The target is a response regulatory domain-containing protein from Gemmatimonadota, possibly one domain of a longer chain. Its sequence is: MSTPLAEPSVLLLTADLFFRAKLDGIVRAAGARVVTSLPADLAVVELERPDAPARIGELVDAGVGVLSFGSHVRARALREARARGAVAVPNAEIEQALRRALREAVE

The binder is a nanobody, numbered sequentially along its chain, that starts as: QVQLQESGGGLVQAGGSLRLSCAASGNTSAIQYMGWYRQAPGKEREFVAGILFSVTDYADSVKGRFTISRDNAKNTVYLQMNSLKPEDTAVYYCAATIRFSTSEYWGQGTQVTVSS

Predicted complex (target, then binder):
């Protein structure tokens, strides 16, 4: 299904500084790099961002894999992300999900 | 260009199981996301399950009953559907996106009918 990447680039679109710091660390520990703009091999989008639905649309249209996350109180944003071909996980699962995605992308 | 072919649909009694398959051909190495969607008569198409790399996601209505899985060697994604209910009756579509493309690819759909 997918080809391993030598050094995946990851776009982090977070709202919470705690998540930003943790996810940044996970990306670097996996041998990937954080980018601030496209192009990117993978994007991580925090659904609590007011612009999350628009940014997810742009990313899917650009052919970027999208891993989104949010609390269950953001049910509408989760539904919209899933309807546009992004995967979405709860806040409690995002760290492990990103590690899994990067492990497969690098290998 | 990617082509998707669903199979495995049919008629099943409530409580039963079915396994749908979605075989991909063409530029399959560029596929990054695959998902299952369904559309019941008179309703809009809705998300069922998706997979991006090793990360899976499910609609609340099917979580715990349906499992999406991928066999990269066969370029095939599966949807194992257990504990089926009449409200699961729909045409099920497989969809895929590929890296660095604006194109979405869809199968023709497979009918699942769950009788009481």
């Amino acid at each position: 299904m997918s080809t391993p990447l030598a050094e995946p680039s990851v776009l982090l679109l977070t709202a919470d500084l705690f998540f930003r710091a943790k996810l940044d660390g996970i990306v670097r520990a996996a041998g990937a790099r954080v980018v601030t703009s496209l192009p990117a091999d993978l994007a991580v989008v925090e659904l609590e961002r007011p612009d999350a639905p628009a940014r997810i649309g742009e990313l899917v249209d650009a052919g970027v894999g999208v891993l989104s996350f949010g609390s269950h109180v953001r049910a509408r944003a989760l539904r919209e992300a899933r309807a546009r071909g992004a995967v979405a996980v709860p806040n409690a699962e995002i760290e492990q999900a990103l590690r899994r995605a990067l492990r497969e992308a690098v290998e | 260009q990617v082509q998707l072919q669903e199979s495995g649909g049919g008629l099943v009694q409530a409580g039963g199981s079915l396994r749908l398959s979605c075989a991909a051909s063409g530029n399959t190495s560029a596929i990054q996301y695959m998902g299952w969607y369904r559309q019941a008569p008179g309703k809009e198409r809705e998300f069922v399950a998706g997979i991006l790399f090793s990360v899976t996601d499910y609609a609340d209505s099917v979580k715990g009953r349906f499992t999406i899985s991928r066999d990269n060697a066969k370029n095939t994604v599966y949807l194992q559907m257990n504990s089926l209910k009449p409200e699961d009756t729909a045409v099920y579509y497989c969809a895929a996106t590929i890296r660095f493309s604006t194109s979405e690819y869809w199968g023709q759909g497979t009918q699942v009918t769950v009788s009481s």

The site on the target centers on the nonpolar strand residues L42, V66, V87 and A88. Beside them lie a loop bearing G63 and G65, a helix bearing R82, and another running through A97, A101 and A105. Every structure and binding outcome here is a prediction from modeling, not a measurement. Each mutant is compared with the parent sequence, the best design up to that point.

Our model suggests that S to G at position 54, together with T to L at position 97, enhances recognition of the target. In CDR2, G54 gives up the serine's hydrogen bonding to target E104 but keeps a backbone bond to target R100, while binder V55 gains contact with target V87 and R100. In CDR3, L97 reaches target G85, where threonine had no steady partner. Closer nonpolar packing may explain the gain, though neither change is isolated. Both enter the parent sequence.

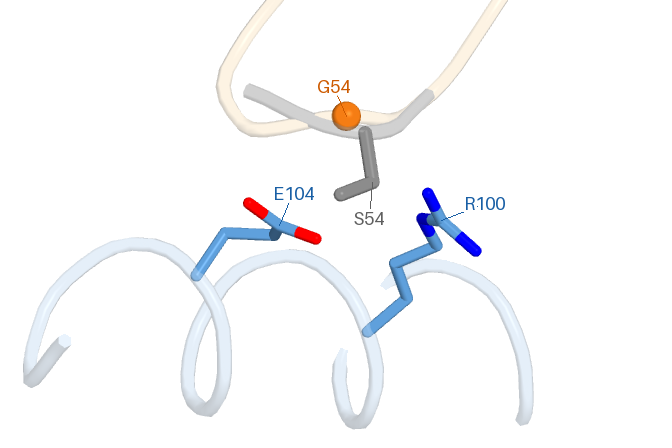
S to G at position 54 beside target R100 and E104, with the old side chain gray, the new one orange and the target's residues blue. The close-ups each come from a single predicted structure, whose polar contacts are dashed; the description keeps to bonds found in a majority of the models.

With L to G at position 52 and T to A at position 56, predicted affinity falls sharply, and the model cannot place the binder reliably. L52 rests on target G65, V66 and V87, whereas T56 only grazes V87. Stripping the leucine from this hydrophobic center is the likelier cause.

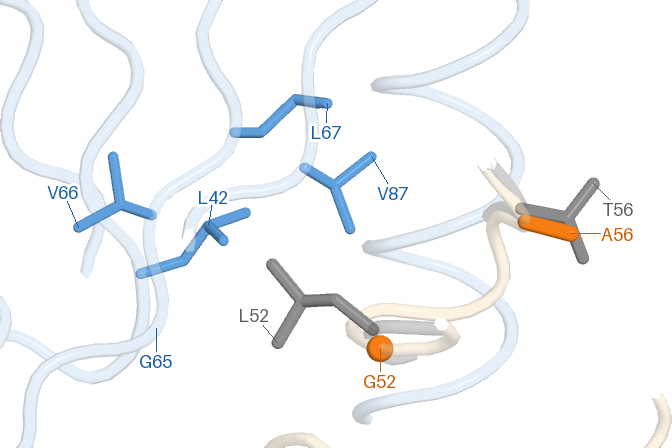
L to G at position 52 and T to A at position 56, overlaid on the parent's pose near target G65, V66 and V87.

For the mutant with F to G at position 100, computed binding is on a par with the parent sequence. This CDR3 residue bonds to target G63 backbone to backbone, which glycine does equally well. A salt bridge from binder R99 to target D41 disappears without evident cost.

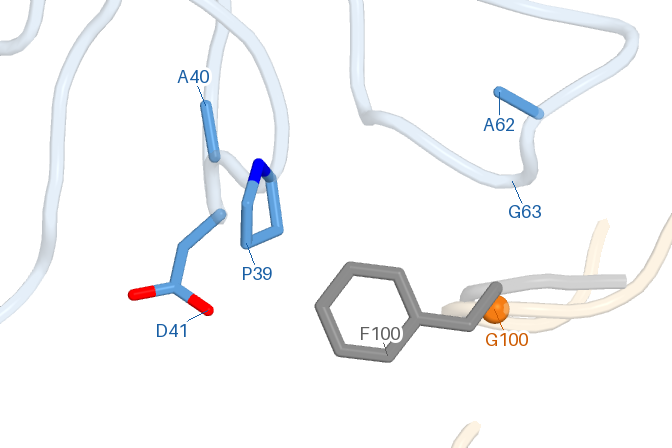
F to G at position 100, near target D41, A62 and G63.

The model suggests that Y to V at position 33, with D to E at position 57, hinders recognition. In the parent, Y33 covers target G85 and V87, while D57 forms a salt bridge with target R82 and a hydrogen bond to the backbone of A88. The mutant docks differently, with V33 against target F18 and E57 against target L17. A smaller hydrophobe and a longer acid, taken together, seem unable to hold the original pose.

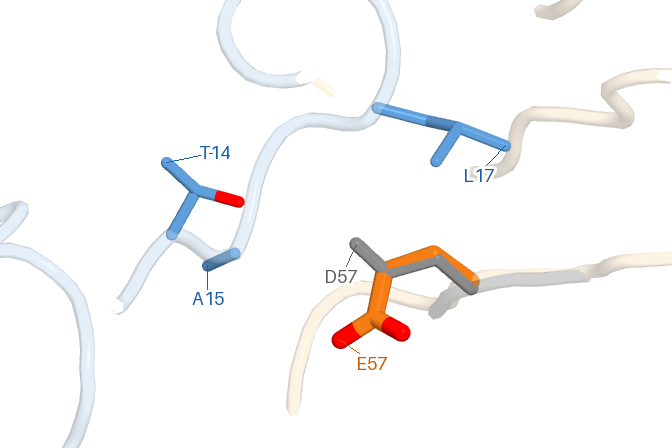
D to E at position 57, with the old binder overlaid on the new pose near target T14, A15 and L17.

With Q to T at position 32 and F to W at position 100, predicted affinity stays about where it was. T32 loses the glutamine's hydrogen bond to the backbone of target G65, and W100 exchanges the bond to target G63 for contact with target P39. The effects may be small or may cancel.

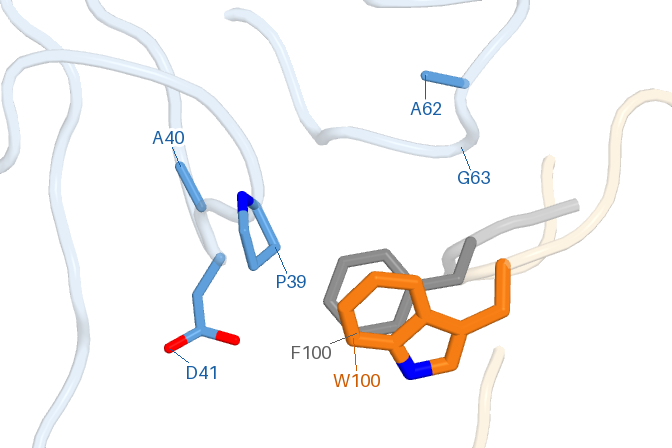
F to W at position 100, near target P39 and G63.

For F to T at position 53 combined with G to I at position 54, the computed result is a large loss, with no dependable docking. F53 lies against target L42, A101 and A105, a patch that threonine probably covers poorly. Isoleucine may also crowd the spot where G54 bonds to target R100, so either change could be responsible.

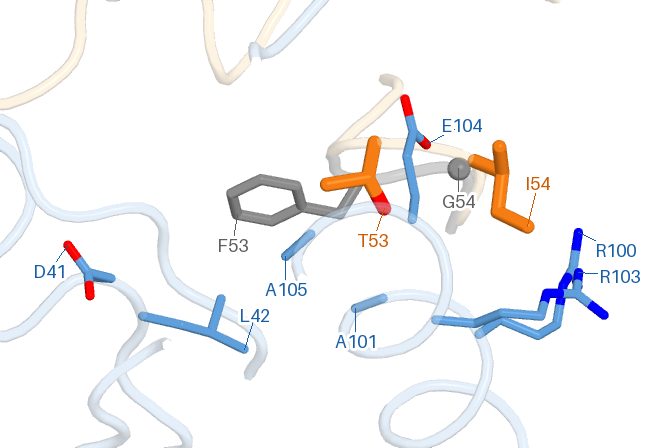
F to T at position 53 and G to I at position 54, near target L42, R100, A101 and A105.

Our model suggests that A to G at position 30, with E to R at position 104, enhances recognition. Position 30 has no steady contact before or after. Binder E104 has none either, but R104 lies along target R84 and hydrogen-bonds to the backbone of A83 and R84. Arginine's reach and its ability to donate to carbonyls plausibly account for the gain, although it is not tested alone. Both changes are carried forward.

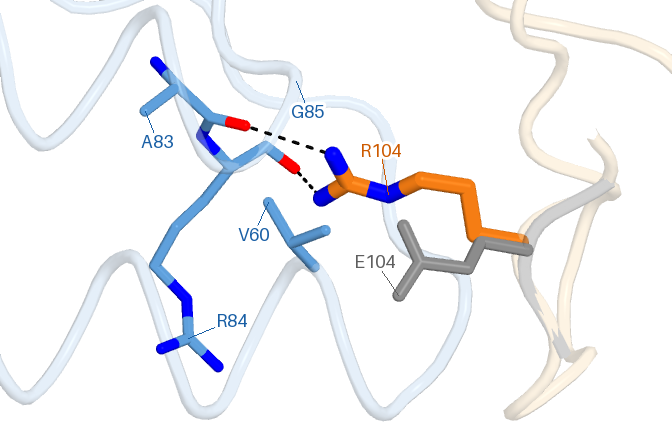
E to R at position 104, near target A83, R84 and G85.

With F to Y at position 53, modeled affinity is essentially unchanged. The ring still covers target A101 and A105, trading contact with L42 for contact with target E104. The patch appears to accept an added hydroxyl without rewarding it.

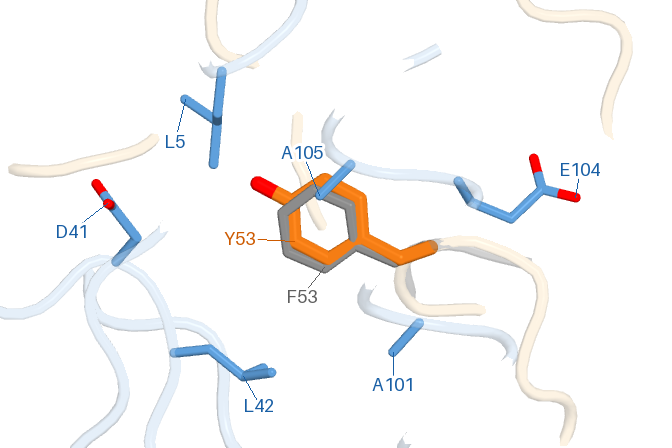
F to Y at position 53, near target L42, A101, E104 and A105.

For S to V at position 29 with F to L at position 53, predicted binding matches that of the parent. V29 loses a backbone hydrogen bond to target T3, and L53 meets target A101, E104 and A105 much as tyrosine does. Position 53 seems to need hydrophobic bulk more than aromaticity.

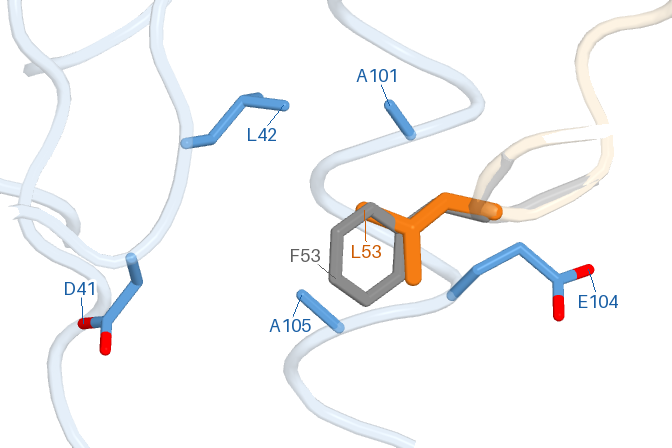
F to L at position 53, near target L42, A101, E104 and A105.

The model suggests that F to Y at position 53, now with R to W at position 99, hinders recognition. Y53 adds a hydrogen bond to the backbone of target D41, but W99 merely leans on target A40 and D41 where arginine made a salt bridge. Binder V55 and L97 also lose contact with target V87 and G85, respectively. Since Y53 alone is neutral, the tryptophan is implicated, perhaps because its bulk shifts the neighboring loops.

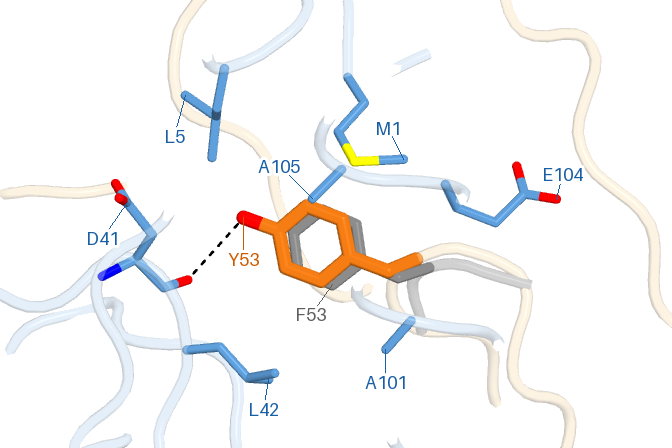
F to Y at position 53, near target M1, D41, L42 and A101.

With F to D at position 53 and R to L at position 99, predicted affinity drops steeply and no credible complex emerges. Aspartate would bring charge to the nonpolar patch of target L42, A101 and A105, and leucine cannot pair with target D41. Their shares of the loss cannot be separated.

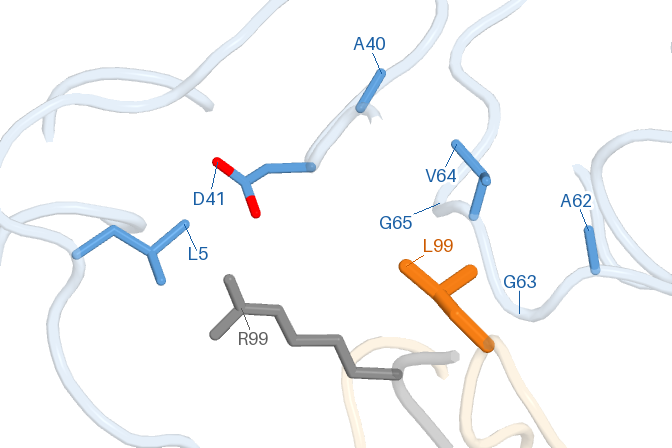
R to L at position 99, overlaid on the parent's pose near target A40, D41 and G63.

For V to W at position 55, computed binding is far below that of the parent. Valine fits among target V87, A97, R100 and A101, whereas tryptophan extends toward V89, E93 and Q96. Meanwhile binder Y33, Y37 and D57 lose contact with target G85, A83 and A88, respectively. The indole appears too large, wedging the core of the interface apart.

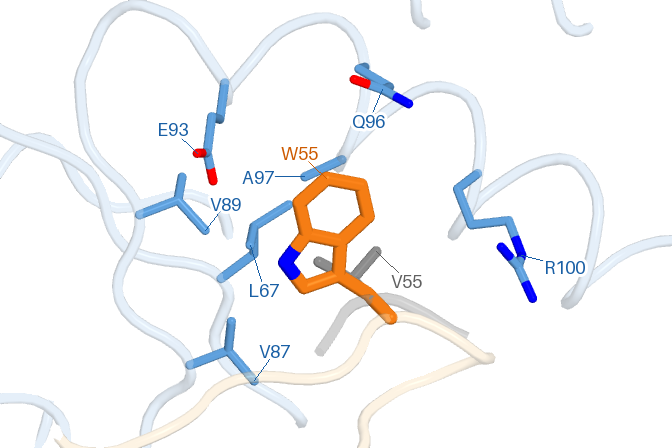
V to W at position 55, near target V87, V89, E93, Q96 and A97.

Our model suggests that S to Q at position 29 makes little difference to recognition. The backbone bond to target T3 gives way to a glancing approach to target M1, S2 and T3. As with valine here, losing this hold on the target's N terminus seems to cost little.

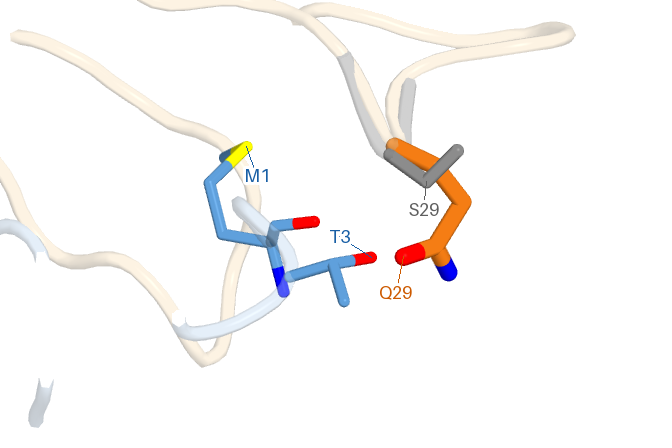
S to Q at position 29, near target M1 and T3.

With S to G at position 103, predicted affinity rises. The serine has no steady contact, but G103 forms a backbone-to-backbone hydrogen bond with target D61, and binder R104 gains contact with target G85. Glycine's flexibility probably lets CDR3 settle closer. The gain comes despite a few lost contacts, including the bond from G54 to target R100, and despite binder K63 nearing the like charge of target R82. This mutant becomes the parent sequence.

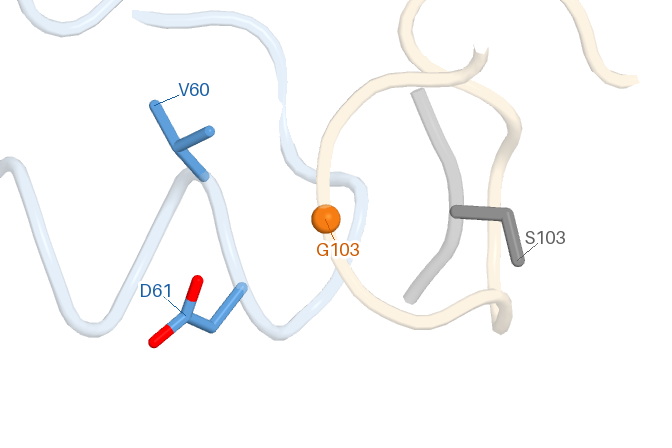
S to G at position 103, near target V60 and D61.

For R to Q at position 99 with S to R at position 101, the modeled result is parity with the parent. Q99 replaces the salt bridge to target D41 with a hydrogen bond, and R101 keeps the serine's backbone bond to target G63. A polar partner for D41 may suffice, though the added arginine could mask a cost.

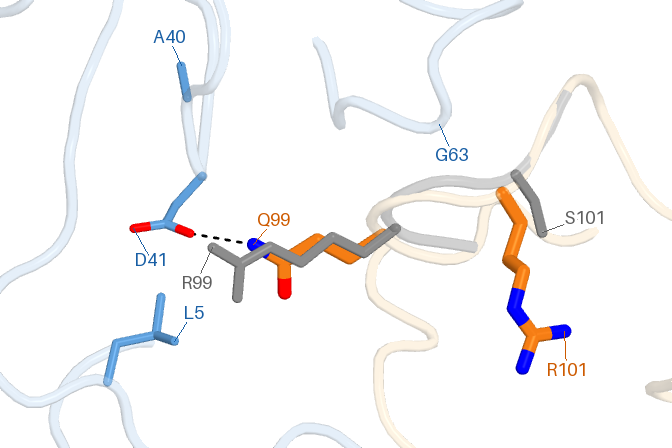
R to Q at position 99 and S to R at position 101, near target D41 and G63.

The model suggests that Q to S at position 32 leaves recognition much as it is. In this parent, glutamine only brushes target M1, D41, G63 and G65, and serine still skims the two glycines, so there is little to lose.

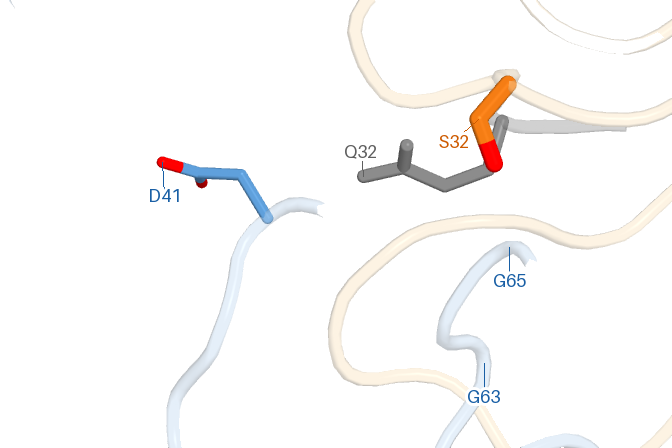
Q to S at position 32, near target D41, G63 and G65.

The best design overall carries G30, G54, L97, G103 and R104, and is predicted to bind far better than the starting nanobody, through a confidently modeled interface. Its sequence is: QVQLQESGGGLVQAGGSLRLSCAASGNTSGIQYMGWYRQAPGKEREFVAGILFGVTDYADSVKGRFTISRDNAKNTVYLQMNSLKPEDTAVYYCAALIRFSTGRYWGQGTQVTVSS

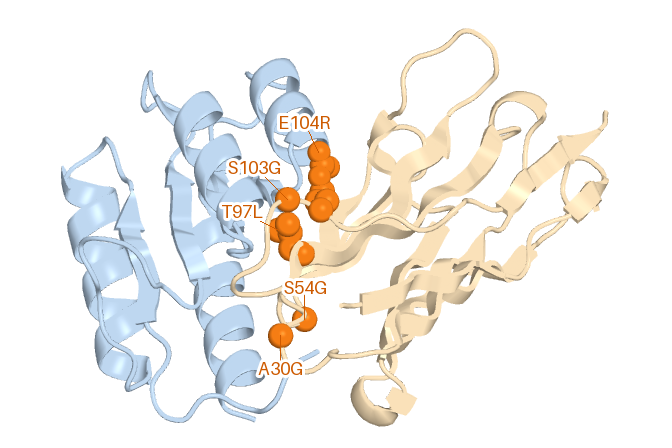
The final complex, with the target pale blue, the binder pale orange and the side chains that differ from the start as orange spheres.

The predictions favor a binder with a closely fitted, nonpolar CDR2: leucine at 52 over target G65, V66, L67 and V87, a sizable hydrophobe at 53 against target A101 and A105, and a compact valine at 55 beside target A97. Around it they favor keeping Y33 over target G85 and V87, and D57 paired with target R82, which framework Y37 and F47 also engage. The best design adds glycine at 54 and, in CDR3, leucine at 97 against target V60 and G63, a polar residue at 99 facing target D41, glycine at 103 for a backbone bond to target D61, and arginine at 104 reaching the backbone of target A83.

Binder positions 29, 32, 100 and 101 appear tolerant. The changes to avoid are a bulky residue at 55 or 99 and, on the weaker evidence of paired changes, a truncated side chain at 52, a small polar or acidic one at 53, a branched one at 54, and replacement of Y33 and D57 together.